# Minibinder design against endoribonuclease YbeY

The target, endoribonuclease YbeY from Alphaproteobacteria (possibly one domain of it): MSRVVLQIADPRWDDPQLTGLAQACAARAIRGHGSERANLRLTSDAEMQRLNRCWRDIDQPTNVLSFPQEDTVSPNEAGPELGDVAIGFETTEREARERGLPLSHHLAHLAVHGMLHLVGFRHDTDPSAKCMEDTERLMLADFGIGDPYLETGAGRK

The starting design, a 91-residue minibinder: MSGIEFAQLLGVAMKFAKKKKEEVFDPNAEVEYVVDFDDEKRSAAIELVGGDKRIRIEASLDENDDIVVDIYRIDENGNLEHIERKEKGEL

Structure prediction before any mutation:
Amino acid sequence: MSRVVLQIADPRWDDPQLTGLAQACAARAIRGHGSERANLRLTSDAEMQRLNRCWRDIDQPTNVLSFPQEDTVSPNEAGPELGDVAIGFETTEREARERGLPLSHHLAHLAVHGMLHLVGFRHDTDPSAKCMEDTERLMLADFGIGDPYLETGAGRK
Amino acid sequence: MSGIEFAQLLGVAMKFAKKKKEEVFDPNAEVEYVVDFDDEKRSAAIELVGGDKRIRIEASLDENDDIVVDIYRIDENGNLEHIERKEKGEL
Repeated sequence: MSRVVLQIADPRWDDPQLTGLAQACAARAIRGHGSERANLRLTSDAEMQRLNRCWRDIDQPTNVLSFPQEDTVSPNEAGPELGDVAIGFETTEREARERGLPLSHHLAHLAVHGMLHLVGFRHDTDPSAKCMEDTERLMLADFGIGDPYLETGAGRK
Repeated sequence: MSGIEFAQLLGVAMKFAKKKKEEVFDPNAEVEYVVDFDDEKRSAAIELVGGDKRIRIEASLDENDDIVVDIYRIDENGNLEHIERKEKGEL
């Protein structure tokens, strides 16, 4: 069974319609990947900045961070958890506004993106980036969410 | 079950999960929301887990594609005790 543990660390995220969609997308993204439990933490830019500084040595907020569970026991042993995804409210809301997207759709995309990193997707090469982006498009389309990689807002005043 | 149906069910379950968290758990308690789903049964659930308390809110589609919510308490042995059922006019 795919299980996503939701942590609401900033009350601005406390909207069942918003968080339900993101959790559903996240749960679908990790389905069938061995250890099928992941944590989704919806927080603030203040916490994202601290996490980004701690883990990436970058003292700025960012929209999403993924923390895969280190599996040092055995290559063929699935751990109990895939890891953690953290998403910051202020940056996510600003990006959604700038792109003319519903906050819920942008959040769902970031959640899927973060979860795909937990299951081993990378985008550091052109082929791997295309593979990950195609996977995101297919998953989000199943939820009625448009392609996040289209030039949304192009030509808008 | 489609992603749209899953998200719809989970949104309804989260609505009742928020209410039950406020009703049942101490405001200072650490409570986790654990998502579960079953495509064959066309159901999605939230389990609230905190301290020695576990509440399961399960939303499902009936034969008419209407949403039904069932709320359970899970005891220390993992047994489900049905508490409430919410139907179409109560959602």

The site has a helical part and a strand part. The binder's first helix lies along the target surface that runs from Asp14 to Arg31, and its beginning meets target Asp142 and Phe143. Alongside it, the binder's first strand pairs with the target strand that starts at Arg3.

All structures and changes in binding described here come from computation, not from experiment. Each variant is made from, and compared with, the best design so far, called the incumbent.

1. Changing binder Gly3 to Met gives a variant that is predicted to bind more weakly. Gly3, in the first helix, hydrogen bonds through its backbone to target Asp142. With Met there, the complex cannot be modelled with confidence. Glycine lets a backbone approach its partner closely, and a long side chain may prevent that. The starting design remains the incumbent.

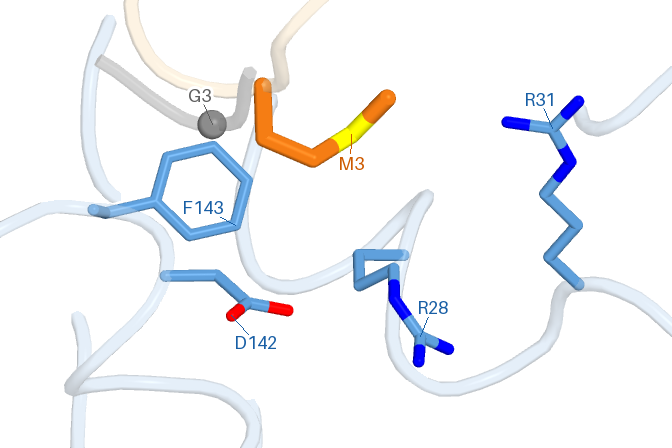
Binder Gly3 (gray) changed to Met (orange), with target Arg28, Arg31, Asp142 and Phe143 in blue. Dashes in these pictures mark polar contacts in a single prediction; a bond that most other predictions lack is treated as absent in the text.

2. With binder Met14 changed to His, the design is predicted to bind more weakly, and Met stays. This helix residue rests against target Pro16, whereas the His variant has no dependable bound structure. A rigid, polar ring is probably a poorer partner for proline's nonpolar surface than flexible methionine.

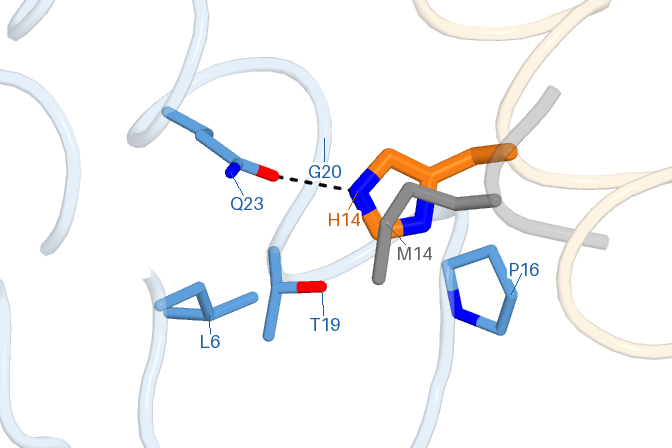
Met14 to His, with target Leu6, Pro16, Thr19, Gly20 and Gln23.

3. Binder Phe6 to Glu is predicted to bind more tightly and becomes the incumbent. From the first helix, Phe6 lies against target Ala24, Ala27 and Phe143. Glu gives up that nonpolar contact and forms salt bridges with target Arg28 and Arg31. Nearby, binder Phe37 trades target Arg31 for Ala24, and binder Asp39 loses its salt bridge to Arg31. The likely lesson is that pairing with the arginines is worth more here than the ring was, perhaps because Phe37 takes over some of the nonpolar surface.

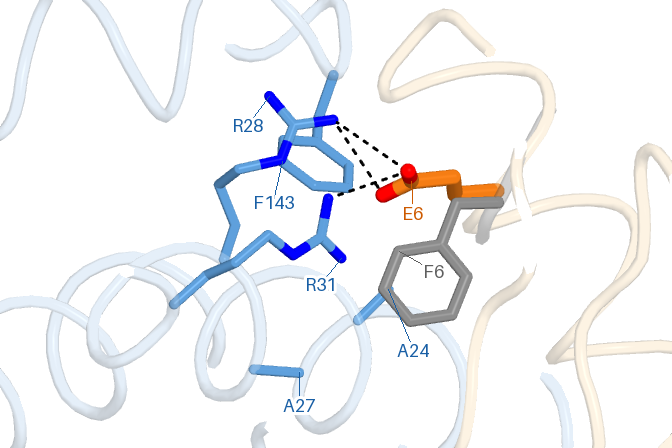
Phe6 to Glu, with target Ala24, Ala27, Arg28, Arg31 and Phe143.

4. The variant with binder Val34 changed to Glu is predicted to bind far more weakly and is dropped. Val34, in the first strand, touches target Arg3 and Val5. Although an acid might seem to suit the arginine, no reliable complex emerges. Valine is a good strand former and a nonpolar neighbor for Val5, and Glu probably serves neither role as well.

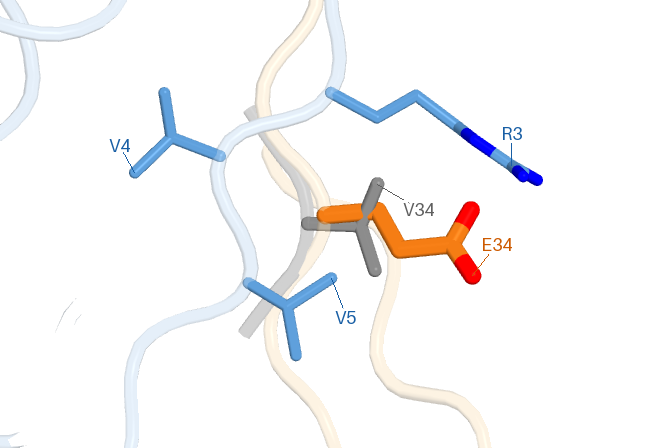
Val34 to Glu, with target Arg3, Val4 and Val5.

5. Changing binder Glu6 to Trp yields a design predicted to bind much more weakly, so Glu is kept. Trp cannot form the salt bridges to target Arg28 and Arg31, and the binder's placement becomes uncertain. Lost charge may not be the whole explanation, since Phe at this position still gave a defined interface. The larger indole ring may also be hard to fit.

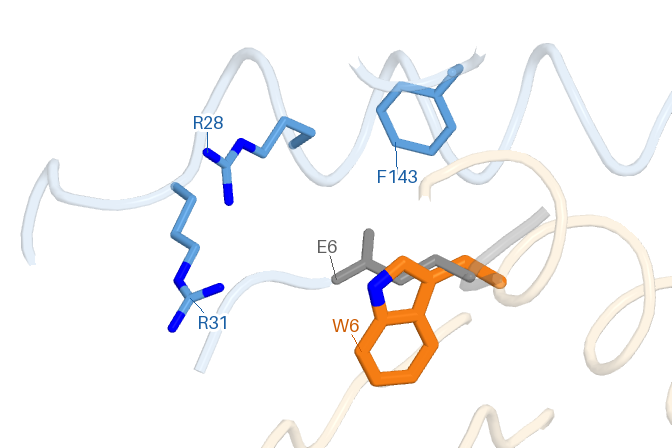
Glu6 to Trp, with target Arg28, Arg31 and Phe143.

6. Binder Glu32 to Arg is predicted to bind far more weakly than the incumbent and is not kept. Glu32 sits in the first strand against target Val5, while the Arg variant finds no trustworthy position on the target. Reversing the charge could be unfavorable near a target strand that already carries Arg3, but the contacts do not establish a cause.

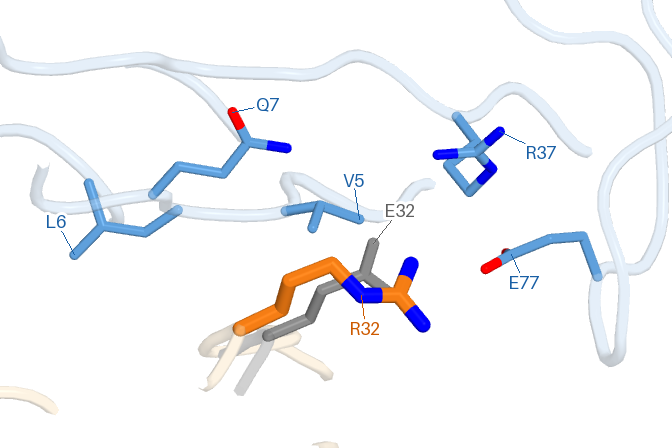
Glu32 to Arg, with target Val5, Leu6, Gln7, Arg37 and Glu77.

7. When binder Ser2 is changed to Tyr, the design is predicted to bind more weakly, and Ser stays. In the loop before the first helix, both residues only graze target Arg28 and Asp142, so the ring adds no real contact. Binder Asp39 even regains its salt bridge with target Arg31. The contacts do not explain the decline.

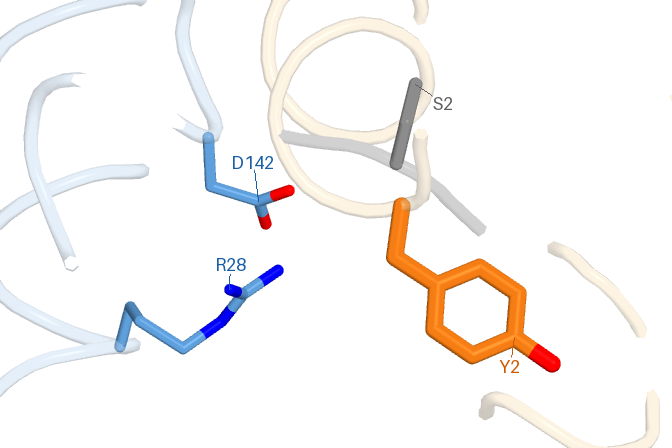
Ser2 to Tyr, with target Arg28 and Asp142.

8. The change of binder Ile4 to Leu gives a variant predicted to bind much more weakly, leaving the incumbent in place. Near the start of the helix, Ile4 makes a backbone hydrogen bond to target Asp142 and sets its side chain against Phe143. The Leu variant cannot be placed with confidence. As the two residues have the same size and similar chemistry, the position of the branch in the side chain probably matters.

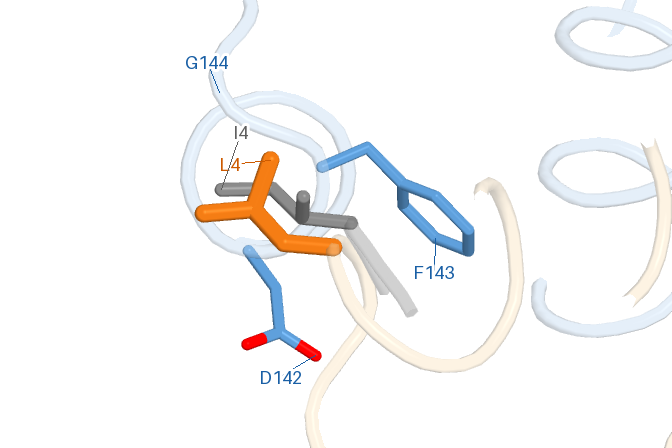
Ile4 to Leu, with target Asp142, Phe143 and Gly144.

9. With binder Asp36 changed to Glu, the design is predicted to bind far more tightly and takes over as the incumbent. In the first strand, Asp36 touches only target Met1. Glu keeps that contact and adds a salt bridge to target Arg3. The charge is unchanged, so the extra methylene probably helps by bringing the carboxylate within reach of the arginine in this design.

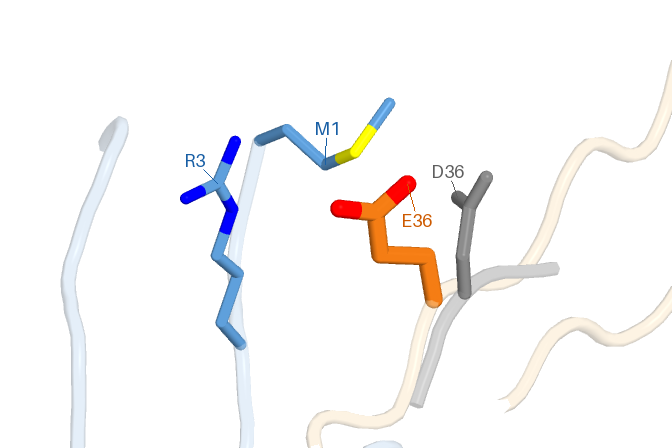
Asp36 to Glu, with target Met1 and Arg3.

10. Binder Val34 to Ala is predicted to bind far more weakly and is discarded. Ala has little with which to cover target Arg3 and Val5, and no dependable complex results. Since a small neutral residue fares badly, as Glu did, charge alone is unlikely to be the issue. The position seems to need valine's branched, nonpolar bulk or its preference for strands.

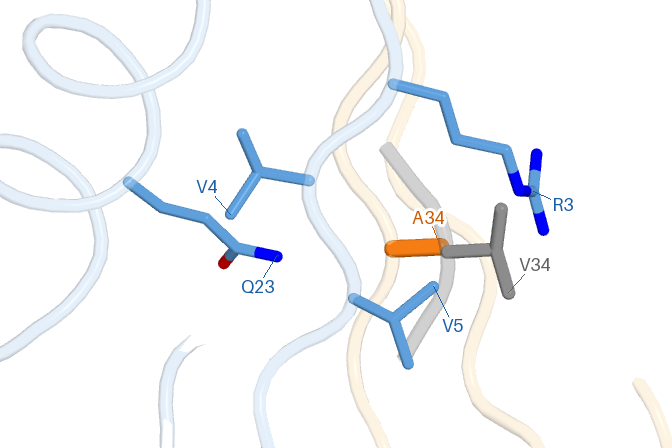
Val34 to Ala, with target Arg3, Val4, Val5 and Gln23.

11. Changing binder Met14 to Val produces a variant predicted to bind much more weakly, so Met is retained. The contact with target Pro16 gives way to an uncertain model of the complex. Val is nonpolar, but it is short and less suited to a helix. Taken with the His variant, this suggests that methionine's reach and flexibility matter as well as its nonpolar character.

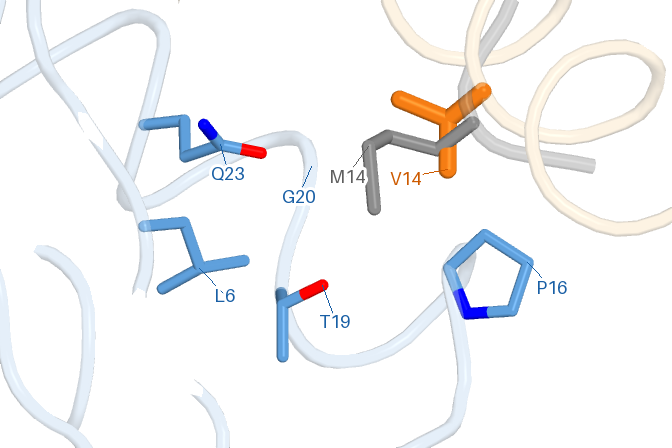
Met14 to Val, with target Leu6, Pro16, Thr19, Gly20 and Gln23.

12. The variant with binder Phe37 changed to Glu is predicted to bind far more weakly and is set aside. From the first strand, Phe37 covers target Ala24 and Ala27. Glu leaves them for a salt bridge with target Arg31. Binder Ile4 gains contact with target Gly144, but binder Leu10, Glu32 and Val34 lose their links to target Gln23, Gln7 and Val5, respectively. With Phe6 already gone, this ring may be the main cover for the alanines, and an added salt bridge does not appear to make up for it.

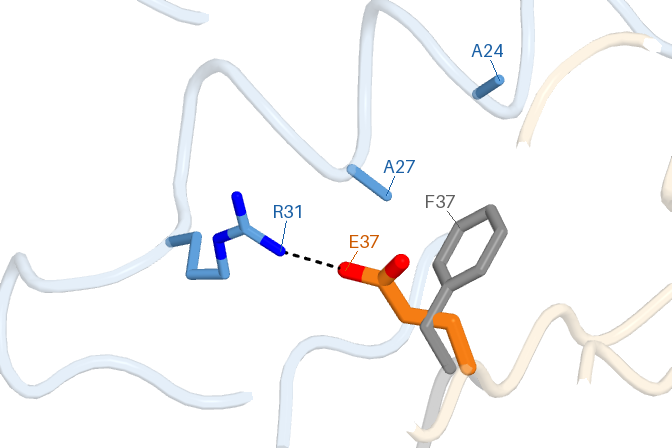
Phe37 to Glu, with target Ala24, Ala27 and Arg31.

13. Binder Lys18 to His is predicted to bind much more weakly, and the incumbent stands. Lys18 reaches from the first helix to lie against target Asp14 and Pro16, hydrogen bonding to the Asp14 backbone. The His variant has no reliable bound arrangement. Being shorter and mostly uncharged, His probably cannot match lysine's reach toward this acidic loop residue.

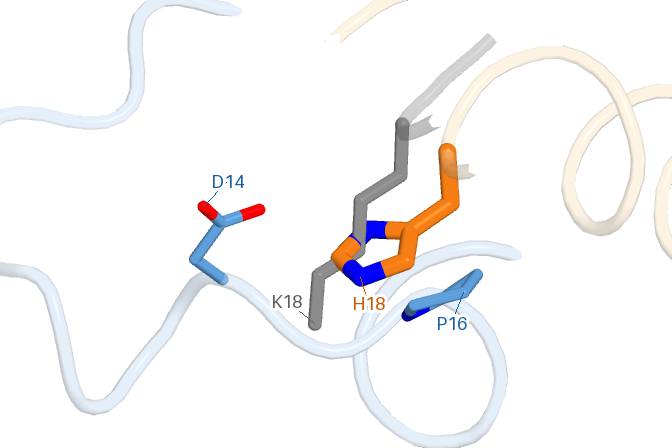
Lys18 to His, with target Asp14 and Pro16.

14. With binder Leu10 changed to Ala, the design is predicted to bind far more tightly, making it the new incumbent. Leu10, in the first helix, contacts target Gly20, Gln23 and Ala24, while Ala touches only Gly20. Other contacts appear, however: binder Met14 reaches target Gln23, binder Val35 meets target Val4, and binder Glu36 lies against target Arg3. A plausible reading is that leucine held the partners slightly apart, and that a smaller residue lets both helix and strand settle closer.

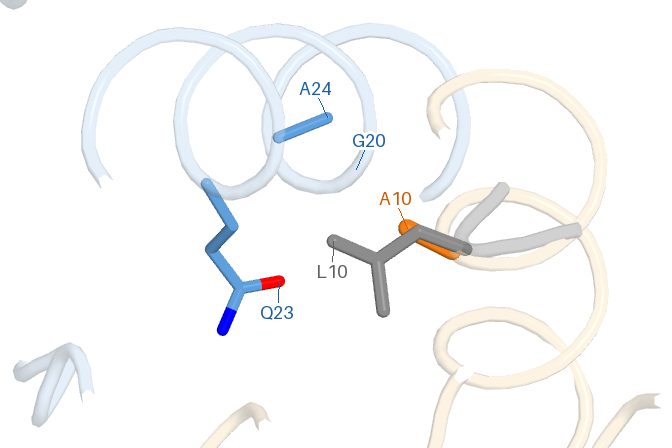
Leu10 to Ala, with target Gly20, Gln23 and Ala24.

15. Changing binder Tyr33 to Pro gives a design predicted to bind far more weakly, so Tyr stays. In the first strand, Tyr33 makes a backbone hydrogen bond with target Leu6 and touches Leu6 and Ile8. Pro keeps the bond and the Leu6 contact but misses Ile8. Binder Glu32 also loses target Val5 and Gln7, and binder Met14 loses target Gln23. Proline has no amide hydrogen and restricts the backbone, so it may distort the strand in addition to removing the aromatic ring.

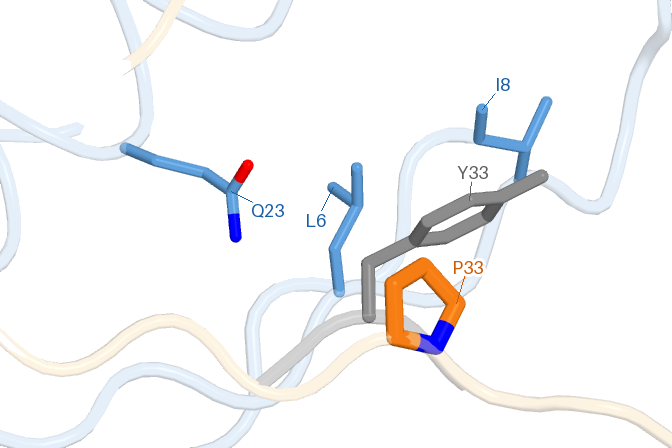
Tyr33 to Pro, with target Leu6, Ile8 and Gln23.

16. Returning binder Glu36 to Asp gives a variant predicted to bind about as tightly as the incumbent, which is kept. Asp loses Glu's close contact with target Met1 and Arg3 but keeps the salt bridge to Arg3, and binder Glu47 now pairs with that arginine too. Asp did not make this bridge earlier, when the binder still had Leu10. The pairing with Arg3 therefore seems to matter more than side-chain length itself, with the reach required depending on the rest of the design.

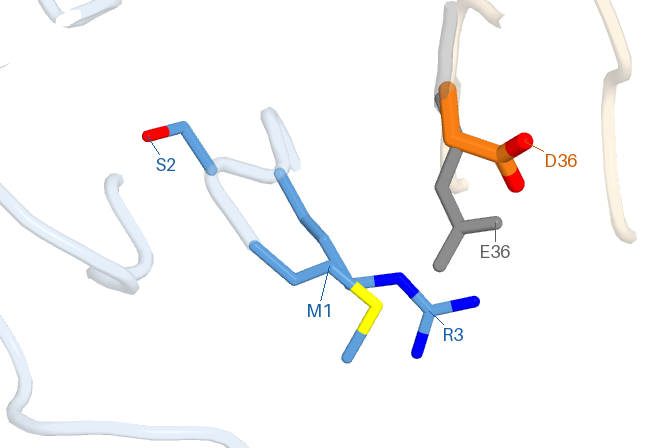
Glu36 to Asp, with target Met1, Ser2 and Arg3.

The best design overall is variant 14, which carries Phe6 to Glu, Leu10 to Ala and Asp36 to Glu. It is predicted to bind far more tightly than the starting design, and its interface is modelled with confidence.

The final sequence: MSGIEEAQLAGVAMKFAKKKKEEVFDPNAEVEYVVEFDDEKRSAAIELVGGDKRIRIEASLDENDDIVVDIYRIDENGNLEHIERKEKGEL

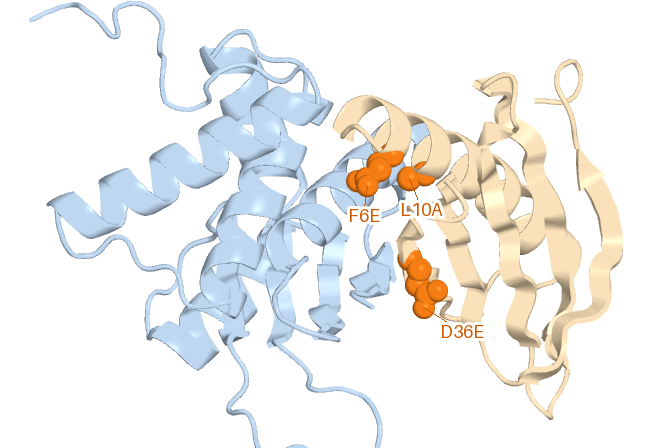
The whole final complex, with the target in pale blue, the binder in pale orange and the side chains that differ from the start as orange spheres.

Along the binder's helix, the predictions favor a close fit. Gly3 and Ile4 hold the backbone against target Asp142, with Ile4 also meeting Phe143. Position 6 does best with an acid facing target Arg28 and Arg31, and position 10 with a small residue opposite target Gly20. Long, flexible Met14 and Lys18 suit the surface around target Pro16 and Asp14.

Along the binder's strand, they favor backbone pairing with target Val4 and Leu6, supported by Glu32 beside target Val5 and Gln7, aromatic Tyr33 against Leu6 and Ile8, and branched Val34 against Arg3 and Val5. Position 36 calls for an acid that reaches target Arg3, and Phe37 supplies nonpolar cover for target Ala24 and Ala27.

The predictions argue against added bulk at binder positions 2 and 3, large nonpolar residues at 6 and 10, Leu at 4, shorter or stiffer residues at 14 and 18, Arg at 32, Pro at 33 and Ala at 34. They also disfavor acids at 34 and 37, where the nonpolar contacts appear to be worth more than a charge near a target arginine.